# Designing a minibinder for a DUF2513 domain-containing protein from Bacillota

Target sequence: MIDVFNTEFELLLRILLILNSSGIKKVSSDRIAAIDFITVYGKDFGVSDHNLHGDNDFRFSEFTCRRDLITKAIKTLVIDGLVKVTCLKTGFFYSISDTGRKYCSKFNNTYADAYSAIVENTLTYIDKTSDRYLANQINSYSIIALQG

Starting binder: GLAALSPEEAREGRELALRFAAIIRLGKNEPRASVRRKLDRLSPAEQRRIERYVFANAEFALDQFEILVAFRRGDLERAARVAERLERLILAQ

Structure prediction before any mutation:
């Protein structure tokens, strides 16, 4: 255990930034997780010139708990009214609320600016990529990180 | 603010957030391991109270986030500078 504080807190802010950059688009939780992962390791995926959490191995990430942590963070944001949930035939999809956009408009932090800029590149990178393909890419990437 | 804090929750969260910032500021003169040991004395419940308090104000939340990232990367000077800013913002309320 390296971190003093709960990683869920950091995910709350990053998920808000992802959905704020996604505009009115409704996004599944799996796709949110993929966007966050690709953005954080943007150099490895060619969407940034550096990795936001360093150039070290990916074992620092909590791979087994990551999707559970993202699901918990999304639920917190929905309960707090910052994120809207839409139930479609294919599952639950999420988008930023007006309150969430207002919250994000107060962001003037170096990390938030860097993360959001890379999210824009990530959204372009995955624009024509299915959720299934992204999940497979993340799984393959995570296996390689564990081997290192 | 997303969720309203009771006056008691806000008072407790404020005092804990100021204590957290003071511990981080020690990084100007103490090694990371020493600061880390003092941070580890905050209970999980105290950590959650700090997080709830700072998350109620987006400017506080961003400073808290930057402090944690900088500290985790070993940039103690940056963490301390942001902690000073967070402290000033909290005290200005």
């Amino acid at each position: 255990m390296i971190d003093v504080f709960n990683t869920e807190f950091e995910l709350l802010l990053r998920i808000l930034l992802i959905l704020n950059s996604s505009g009115i688009k409704k996004v599944s939780s799996d796709r949110i997780a993929a966007i966050d992962f690709i953005t954080v390791y943007g150099k490895d995926f060619g969407v940034s010139d550096h990795n936001l959490h360093g150039d070290n191995d990916f074992r620092f990430s909590e791979f087994t708990c990551r999707r559970d942590l993202i699901t918990k963070a999304i639920k917190t944001l929905v309960i707090d009214g910052l994120v809207k949930v839409t139930c479609l035939k294919t599952g639950f999809f999420y988008s930023i609320s007006d309150t969430g956009r207002k919250y994000c408009s107060k962001f003037n932090n170096t990390y938030a600016d860097a993360y959001s800029a890379i999210v824009e590149n990530t959204l372009t990178y995955i624009d024509k990529t299915s959720d299934r393909y992204l999940a497979n890419q993340i799984n393959s990437y995570s296996i390689i990180a564990l081997q290192g | 603010g997303l969720a309203a804090l009771s006056p008691e929750e806000a008072r407790e969260g404020r005092e804990l957030a100021l204590r957290f910032a003071a511990i981080i500021r020690l990084g100007k003169n103490e090694p990371r391991a020493s600061v880390r040991r003092k941070l580890d004395r905050l209970s999980p419940a105290e950590q959650r109270r700090i997080e709830r308090y700072v998350f109620a104000n987006a400017e506080f939340a961003l400073d808290q986030f930057e402090i944690l990232v900088a500290f985790r990367r070993g940039d103690l000077e940056r963490a301390a500078r942001v902690a000073e800013r967070l402290e000033r913002l909290i005290l200005a309320q």

All structures and effects on binding described here come from computation, not experiment.

## Leu39→Phe/Gln47→Glu/Phe55→His

How does the binder fare with Leu39→Phe in helix 2 and Gln47→Glu/Phe55→His in helix 3? It ranks far lower than the starting design, which remains the incumbent.

No reliable complex is predicted. Leu39 has no steady target contact and Gln47 rests on target Phe5, while Phe55 lies against target Phe9, Leu12, Leu13, Leu82 and Tyr103. A smaller, more polar histidine probably suits that hydrophobic patch poorly, though the other mutations may contribute.

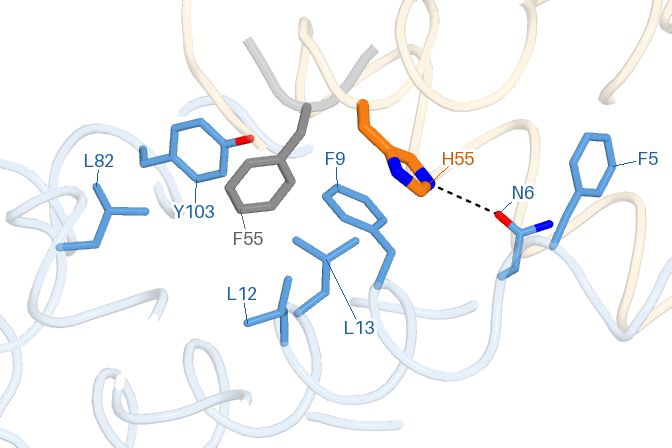
Phe55→His near target Phe9, Leu12, Leu13 and Tyr103, with the old side chain gray, the new one orange and target residues blue. These views use one predicted model apiece and draw its polar contacts as dashes; the text follows the consensus of the predictions, so the two can differ.

## Leu42→Ile

Does Leu42→Ile, in a binder loop, matter? The ranking hardly moves, and the incumbent stays.

Leucine makes no lasting contact, and its isomer only grazes target Met1 and Ile2. A few contacts elsewhere slip, without apparent cost.

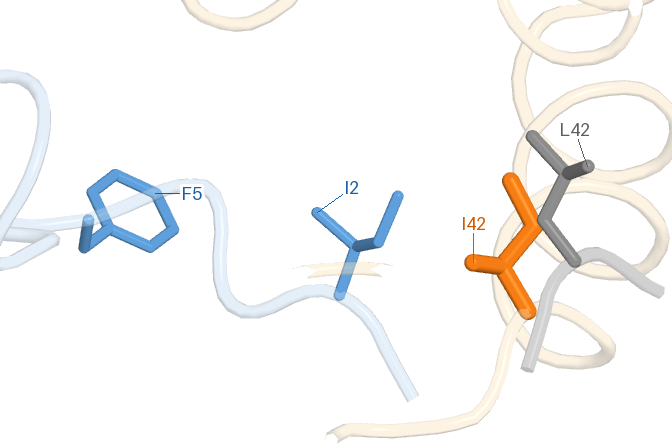
Leu42→Ile with target Ile2 and Phe5.

## Ala58→Pro

What does Ala58→Pro do in the loop between helices 3 and 4? This design ranks higher and becomes the incumbent.

Like alanine, proline sits against target Tyr103, Lys106 and Phe107. Its ring restricts the backbone and may steady the loop while offering compact nonpolar surface. Nearby, binder Phe55 reaches target Leu16, and binder Leu62 takes over from Phe65 in touching target Leu13.

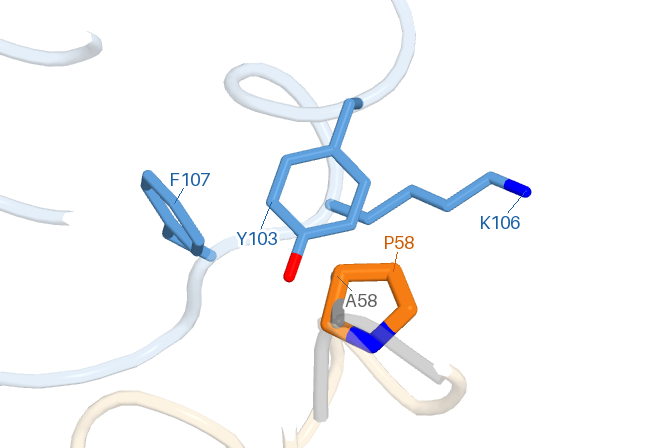
Ala58→Pro with target Tyr103, Lys106 and Phe107.

## Leu2→His/Ala61→Ile/Phe71→Asn

What follows from Leu2→His near the N-terminus, together with Ala61→Ile/Phe71→Asn in helix 4? The design ranks far lower and is discarded.

Its placement on the target is uncertain. In the incumbent, Leu2 touches target Asp80, Ala61 meets target Leu13, and Phe71 touches target Ile2. Isoleucine may crowd the space alanine fits, but either polar replacement could also hurt.

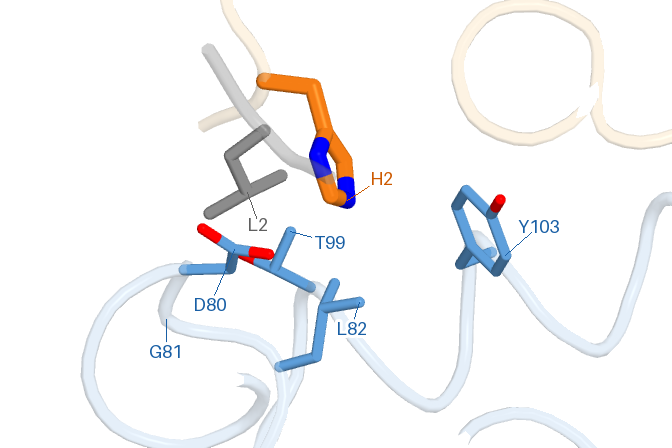
Leu2→His near target Asp80, Leu82 and Tyr103.

## Asp40→Leu/Gln64→Tyr/Phe65→Leu

Where does Asp40→Leu in helix 2, combined with Gln64→Tyr/Phe65→Leu in helix 4, place the binder? It ranks higher, and all three mutations carry forward.

Tyr64 keeps glutamine's contact with target Phe9, now ring against ring. Leu65 retains target Glu10 and Tyr111 but trades Arg14 for Leu13, a natural hydrophobic partner. Asp40 rested on target Met1, whereas Leu40 only brushes target Ile2. Binder Arg36 also gains a salt bridge to target Asp3. Better nonpolar packing is plausible, but no single mutation can claim the gain.

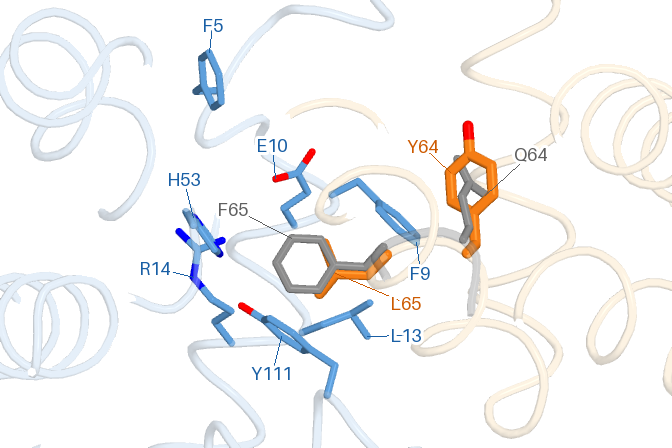
Gln64→Tyr/Phe65→Leu near target Phe9, Glu10, Leu13 and Tyr111.

## Glu51→Arg/Ala61→Ile/Arg85→Met

How do Glu51→Arg, Ala61→Ile and Arg85→Met, in helices 3, 4 and 5, work together? They rank far lower than the incumbent, which stands.

No convincing bound arrangement emerges. Glu51 ordinarily lies against target Phe9, and Arg85 only skims target Asn108 and Asn109. The recurrence of Ile61 suggests crowding at target Leu13 without proving it.

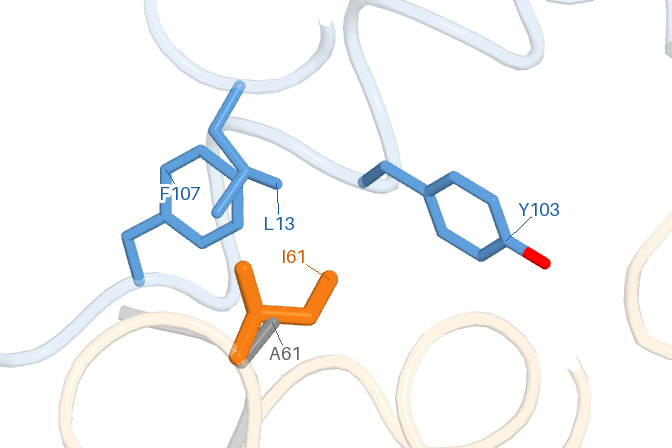
Ala61→Ile with target Leu13, Tyr103 and Phe107.

## Pro58→Met/Ala61→Val

What happens with Pro58→Met in the loop and Ala61→Val in helix 4? The pair ranks far lower and is dropped.

The complex is again poorly defined. Methionine replaces the rigid ring beside target Tyr103, Lys106 and Phe107 with a flexible chain. Valine adds bulk facing target Leu13 and favors helices less than alanine does. Either could be responsible.

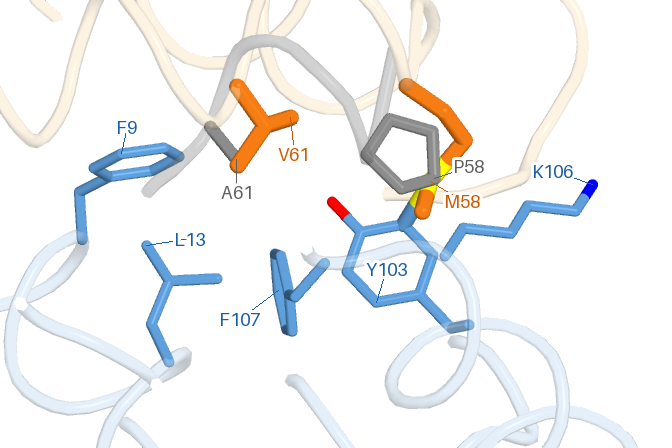
Pro58→Met/Ala61→Val near target Leu13, Tyr103, Lys106 and Phe107.

## Phe55→Ala/Ala61→Val/Asp63→Ser

What is the effect of Phe55→Ala in helix 3 with Ala61→Val/Asp63→Ser in helix 4? The incumbent holds, as this design ranks far lower.

With no dependable structure, explanations rest on the old contacts. Alanine cannot fill Phe55's place among target Phe9, Leu12, Leu13 and their neighbors. Valine may again crowd target Leu13, and serine may not reproduce Asp63's hydrogen bond to target Asn109.

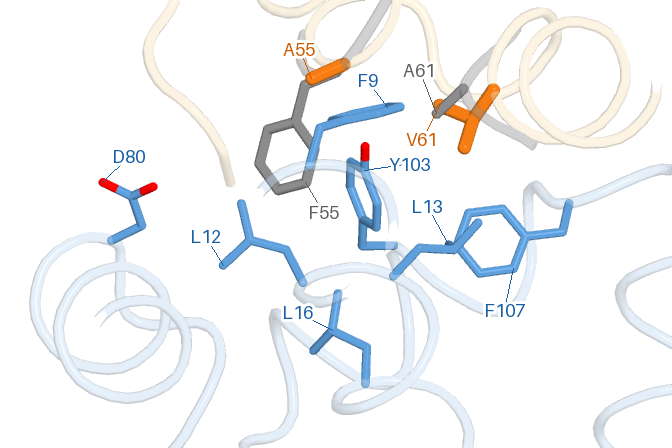
Phe55→Ala/Ala61→Val near target Phe9, Leu12, Leu13 and Tyr103.

## Asp63→Leu

How does Asp63→Leu alone, in helix 4, compare? It ranks about level and is not adopted.

Leucine's side chain cannot hydrogen-bond and only brushes target Asn109. Aspartate's bond therefore looks dispensable, although new contacts with target Val4 and Phe5 elsewhere might compensate.

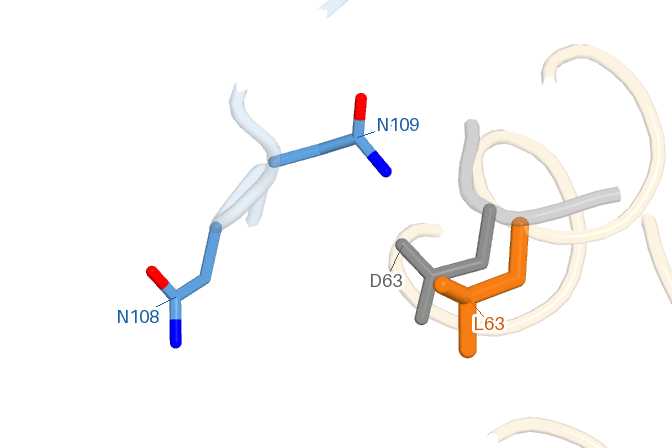
Asp63→Leu with target Asn108 and Asn109.

## Glu59→Leu

What about Glu59→Leu, in the loop beside Pro58? The ranking is essentially unchanged, so glutamate stays.

Both side chains merely graze target Lys106. Despite their opposite charges, the glutamate and lysine apparently contribute little as a pair.

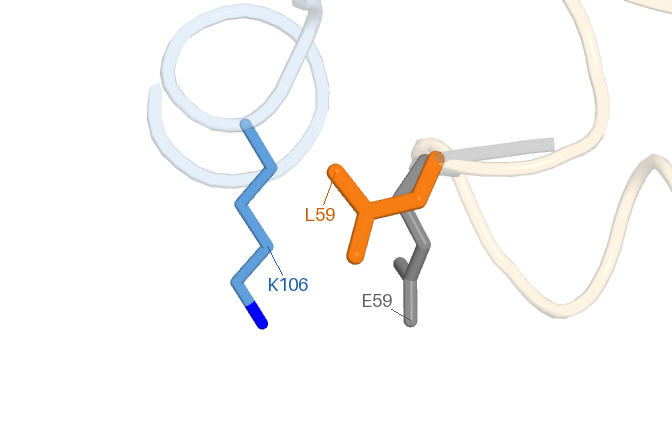
Glu59→Leu with target Lys106.

## Arg36→Ala/Tyr64→Asn

Does Arg36→Ala in helix 2, paired with Tyr64→Asn in helix 4, shift the ranking? It stays about the same, and neither mutation is kept.

Position 36 exchanges its salt bridge to target Asp3 for contact with target Ile2, while Asn64 scarcely reaches target Phe9. Neither the bridge nor the ring seems essential, though contacts also rearrange elsewhere.

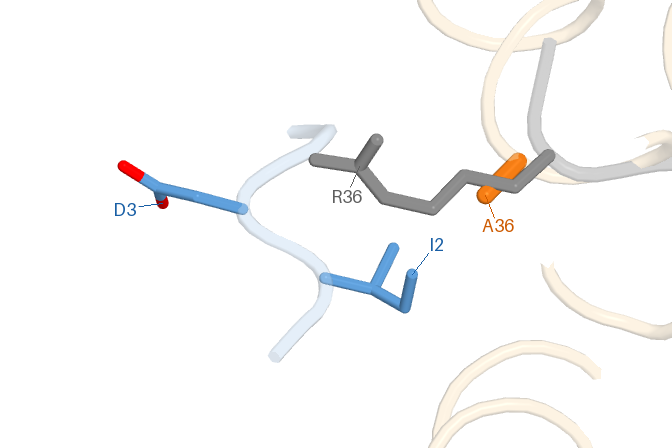
Arg36→Ala with target Ile2 and Asp3.

## Phe20→Leu/Tyr64→Val/Glu66→Thr

What comes of Phe20→Leu in helix 1 plus Tyr64→Val/Glu66→Thr in helix 4? The design ranks alongside the incumbent without replacing it.

Leu20 touches target Phe5, where phenylalanine had no steady contact. Val64 still meets target Phe9, and Thr66 preserves glutamate's hydrogen bond to target Asn109 and contact with target Tyr111. Smaller side chains seem able to do the same jobs.

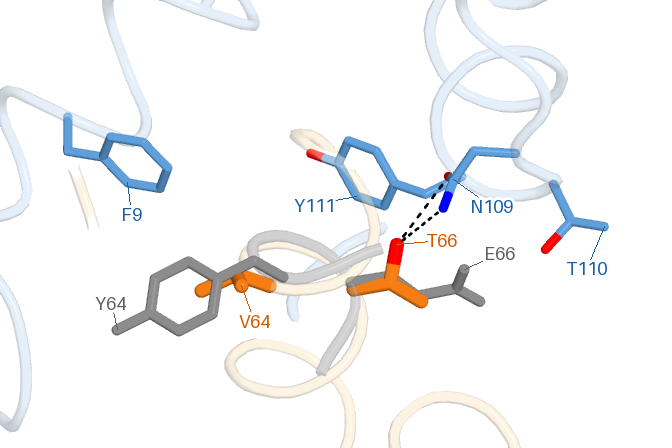
Tyr64→Val/Glu66→Thr near target Phe9, Asn109 and Tyr111.

## Glu51→Arg/Phe55→Tyr

How does helix 3 respond to Glu51→Arg/Phe55→Tyr? The design ranks higher and takes over as incumbent.

Arg51 keeps target Phe9 and also reaches target Asn6. Tyr55 gives up target Leu13 and Leu16 but retains Phe9, Leu12, Leu82 and Tyr103, including a backbone hydrogen bond to the last. It adds a hydrogen bond to target Asp80, suggesting that a hydroxyl-tipped ring suits this hydrophobic patch with an acidic rim. The mutations share the credit, and Arg51 alone now seems an unlikely cause of the earlier setback with Ile61 and Met85.

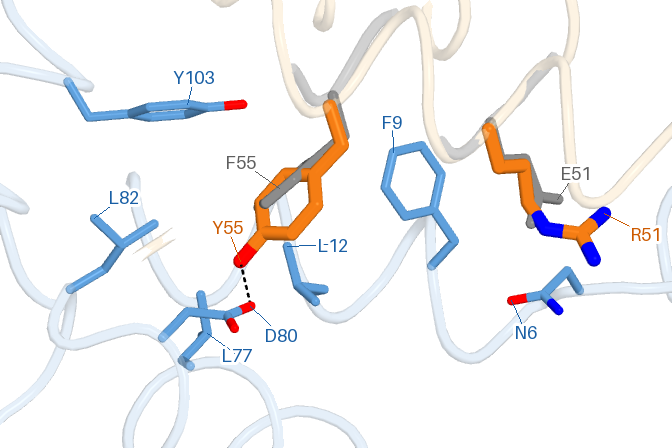
Glu51→Arg/Phe55→Tyr near target Asn6, Phe9, Asp80 and Tyr103.

## Leu2→Ala

What does Leu2→Ala change in the N-terminal loop? The rank is much the same, and leucine is retained.

Leu2 touches target Asp80 and Tyr103 and forms a backbone-to-backbone hydrogen bond with that aspartate. Alanine only skims target Asp80 and Leu82, so these contacts appear optional.

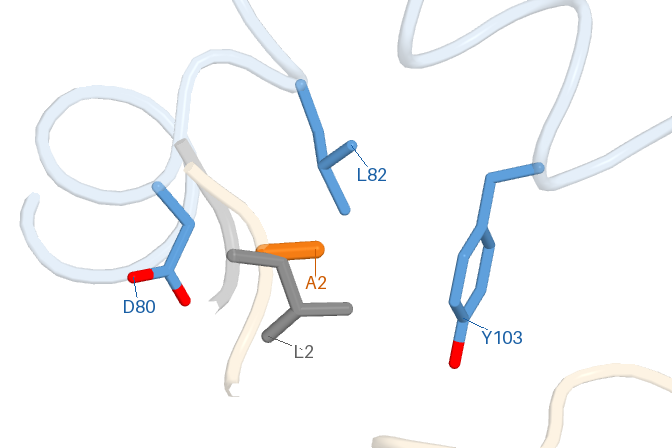
Leu2→Ala with target Asp80, Leu82 and Tyr103.

## Pro58→Arg

How does the loop take Pro58→Arg? This single mutation ranks far lower and is rejected.

Arginine still touches target Tyr103 and Phe107 and adds a hydrogen bond to the backbone of target Ser105. However, it loses target Lys106, and binder Leu62 leaves target Leu13. A long, flexible side chain probably seats the loop poorly, consistent with the methionine design, and its positive charge may be unwelcome near the lysine.

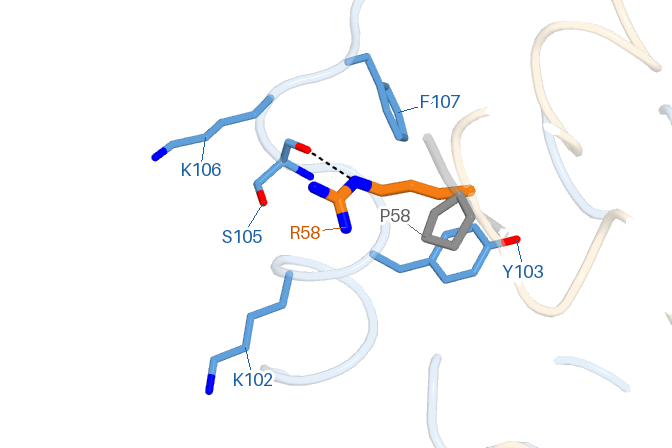
Pro58→Arg near target Tyr103, Ser105, Lys106 and Phe107.

## Leu40→Phe/Arg51→Tyr/Glu59→Met

Where do Leu40→Phe in helix 2, Arg51→Tyr in helix 3 and Glu59→Met in the loop leave the binder? It ranks lower, so the incumbent remains.

Phe40 rests on target Val4 where leucine grazed target Ile2. Tyr51 keeps arginine's partners, target Asn6 and Phe9. Met59 still brushes target Lys106 but no longer Asn108. These contacts do not explain the drop.

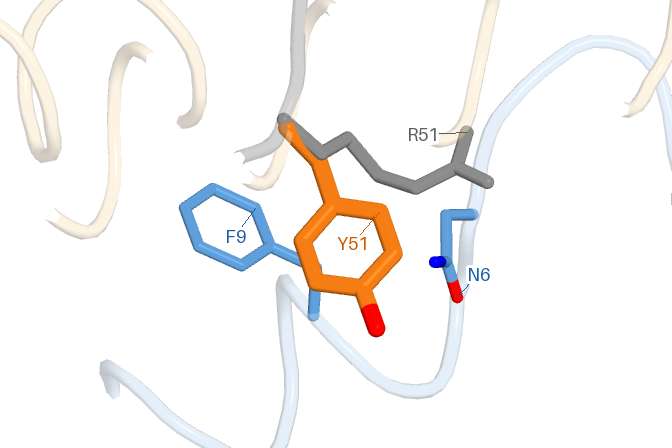
Arg51→Tyr with target Asn6 and Phe9.

## The final design

The best design carries Asp40→Leu/Glu51→Arg/Phe55→Tyr/Ala58→Pro/Gln64→Tyr/Phe65→Leu. It ranks far higher than the start, with a confidently predicted interface.

Final sequence: GLAALSPEEAREGRELALRFAAIIRLGKNEPRASVRRKLLRLSPAEQRRIRRYVYANPEFALDYLEILVAFRRGDLERAARVAERLERLILAQ

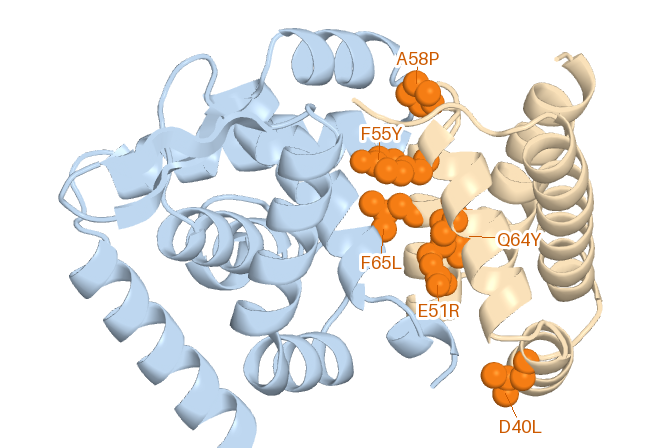
The final complex, with the target pale blue, the binder pale orange and side chains that differ from the start as orange spheres.

## What this target wants

The predictions favor a largely hydrophobic interface built from binder helices 3 and 4 and their connecting loop. Position 55 suits a large aromatic against target Phe9, Leu12, Leu82 and Tyr103, with tyrosine also bonding to target Asp80. Position 58 favors compact, rigid proline against target Tyr103 and Phe107, the only gain traced to a single mutation. Ala61, Leu62 and Leu65 cover target Leu13, while Arg51, Val54 and Tyr64 surround target Phe9.

Polar contacts include binder Glu66 with target Asn109 and binder Arg72 with target Glu10, although the latter's importance is untested. Positions 2, 36, 42, 59, 63, 64 and 66 tolerate at least some substitutions.

The predictions argue against long side chains at 58, especially arginine. They also caution against histidine or alanine at 55 and valine or isoleucine at 61, though these appear only alongside other mutations.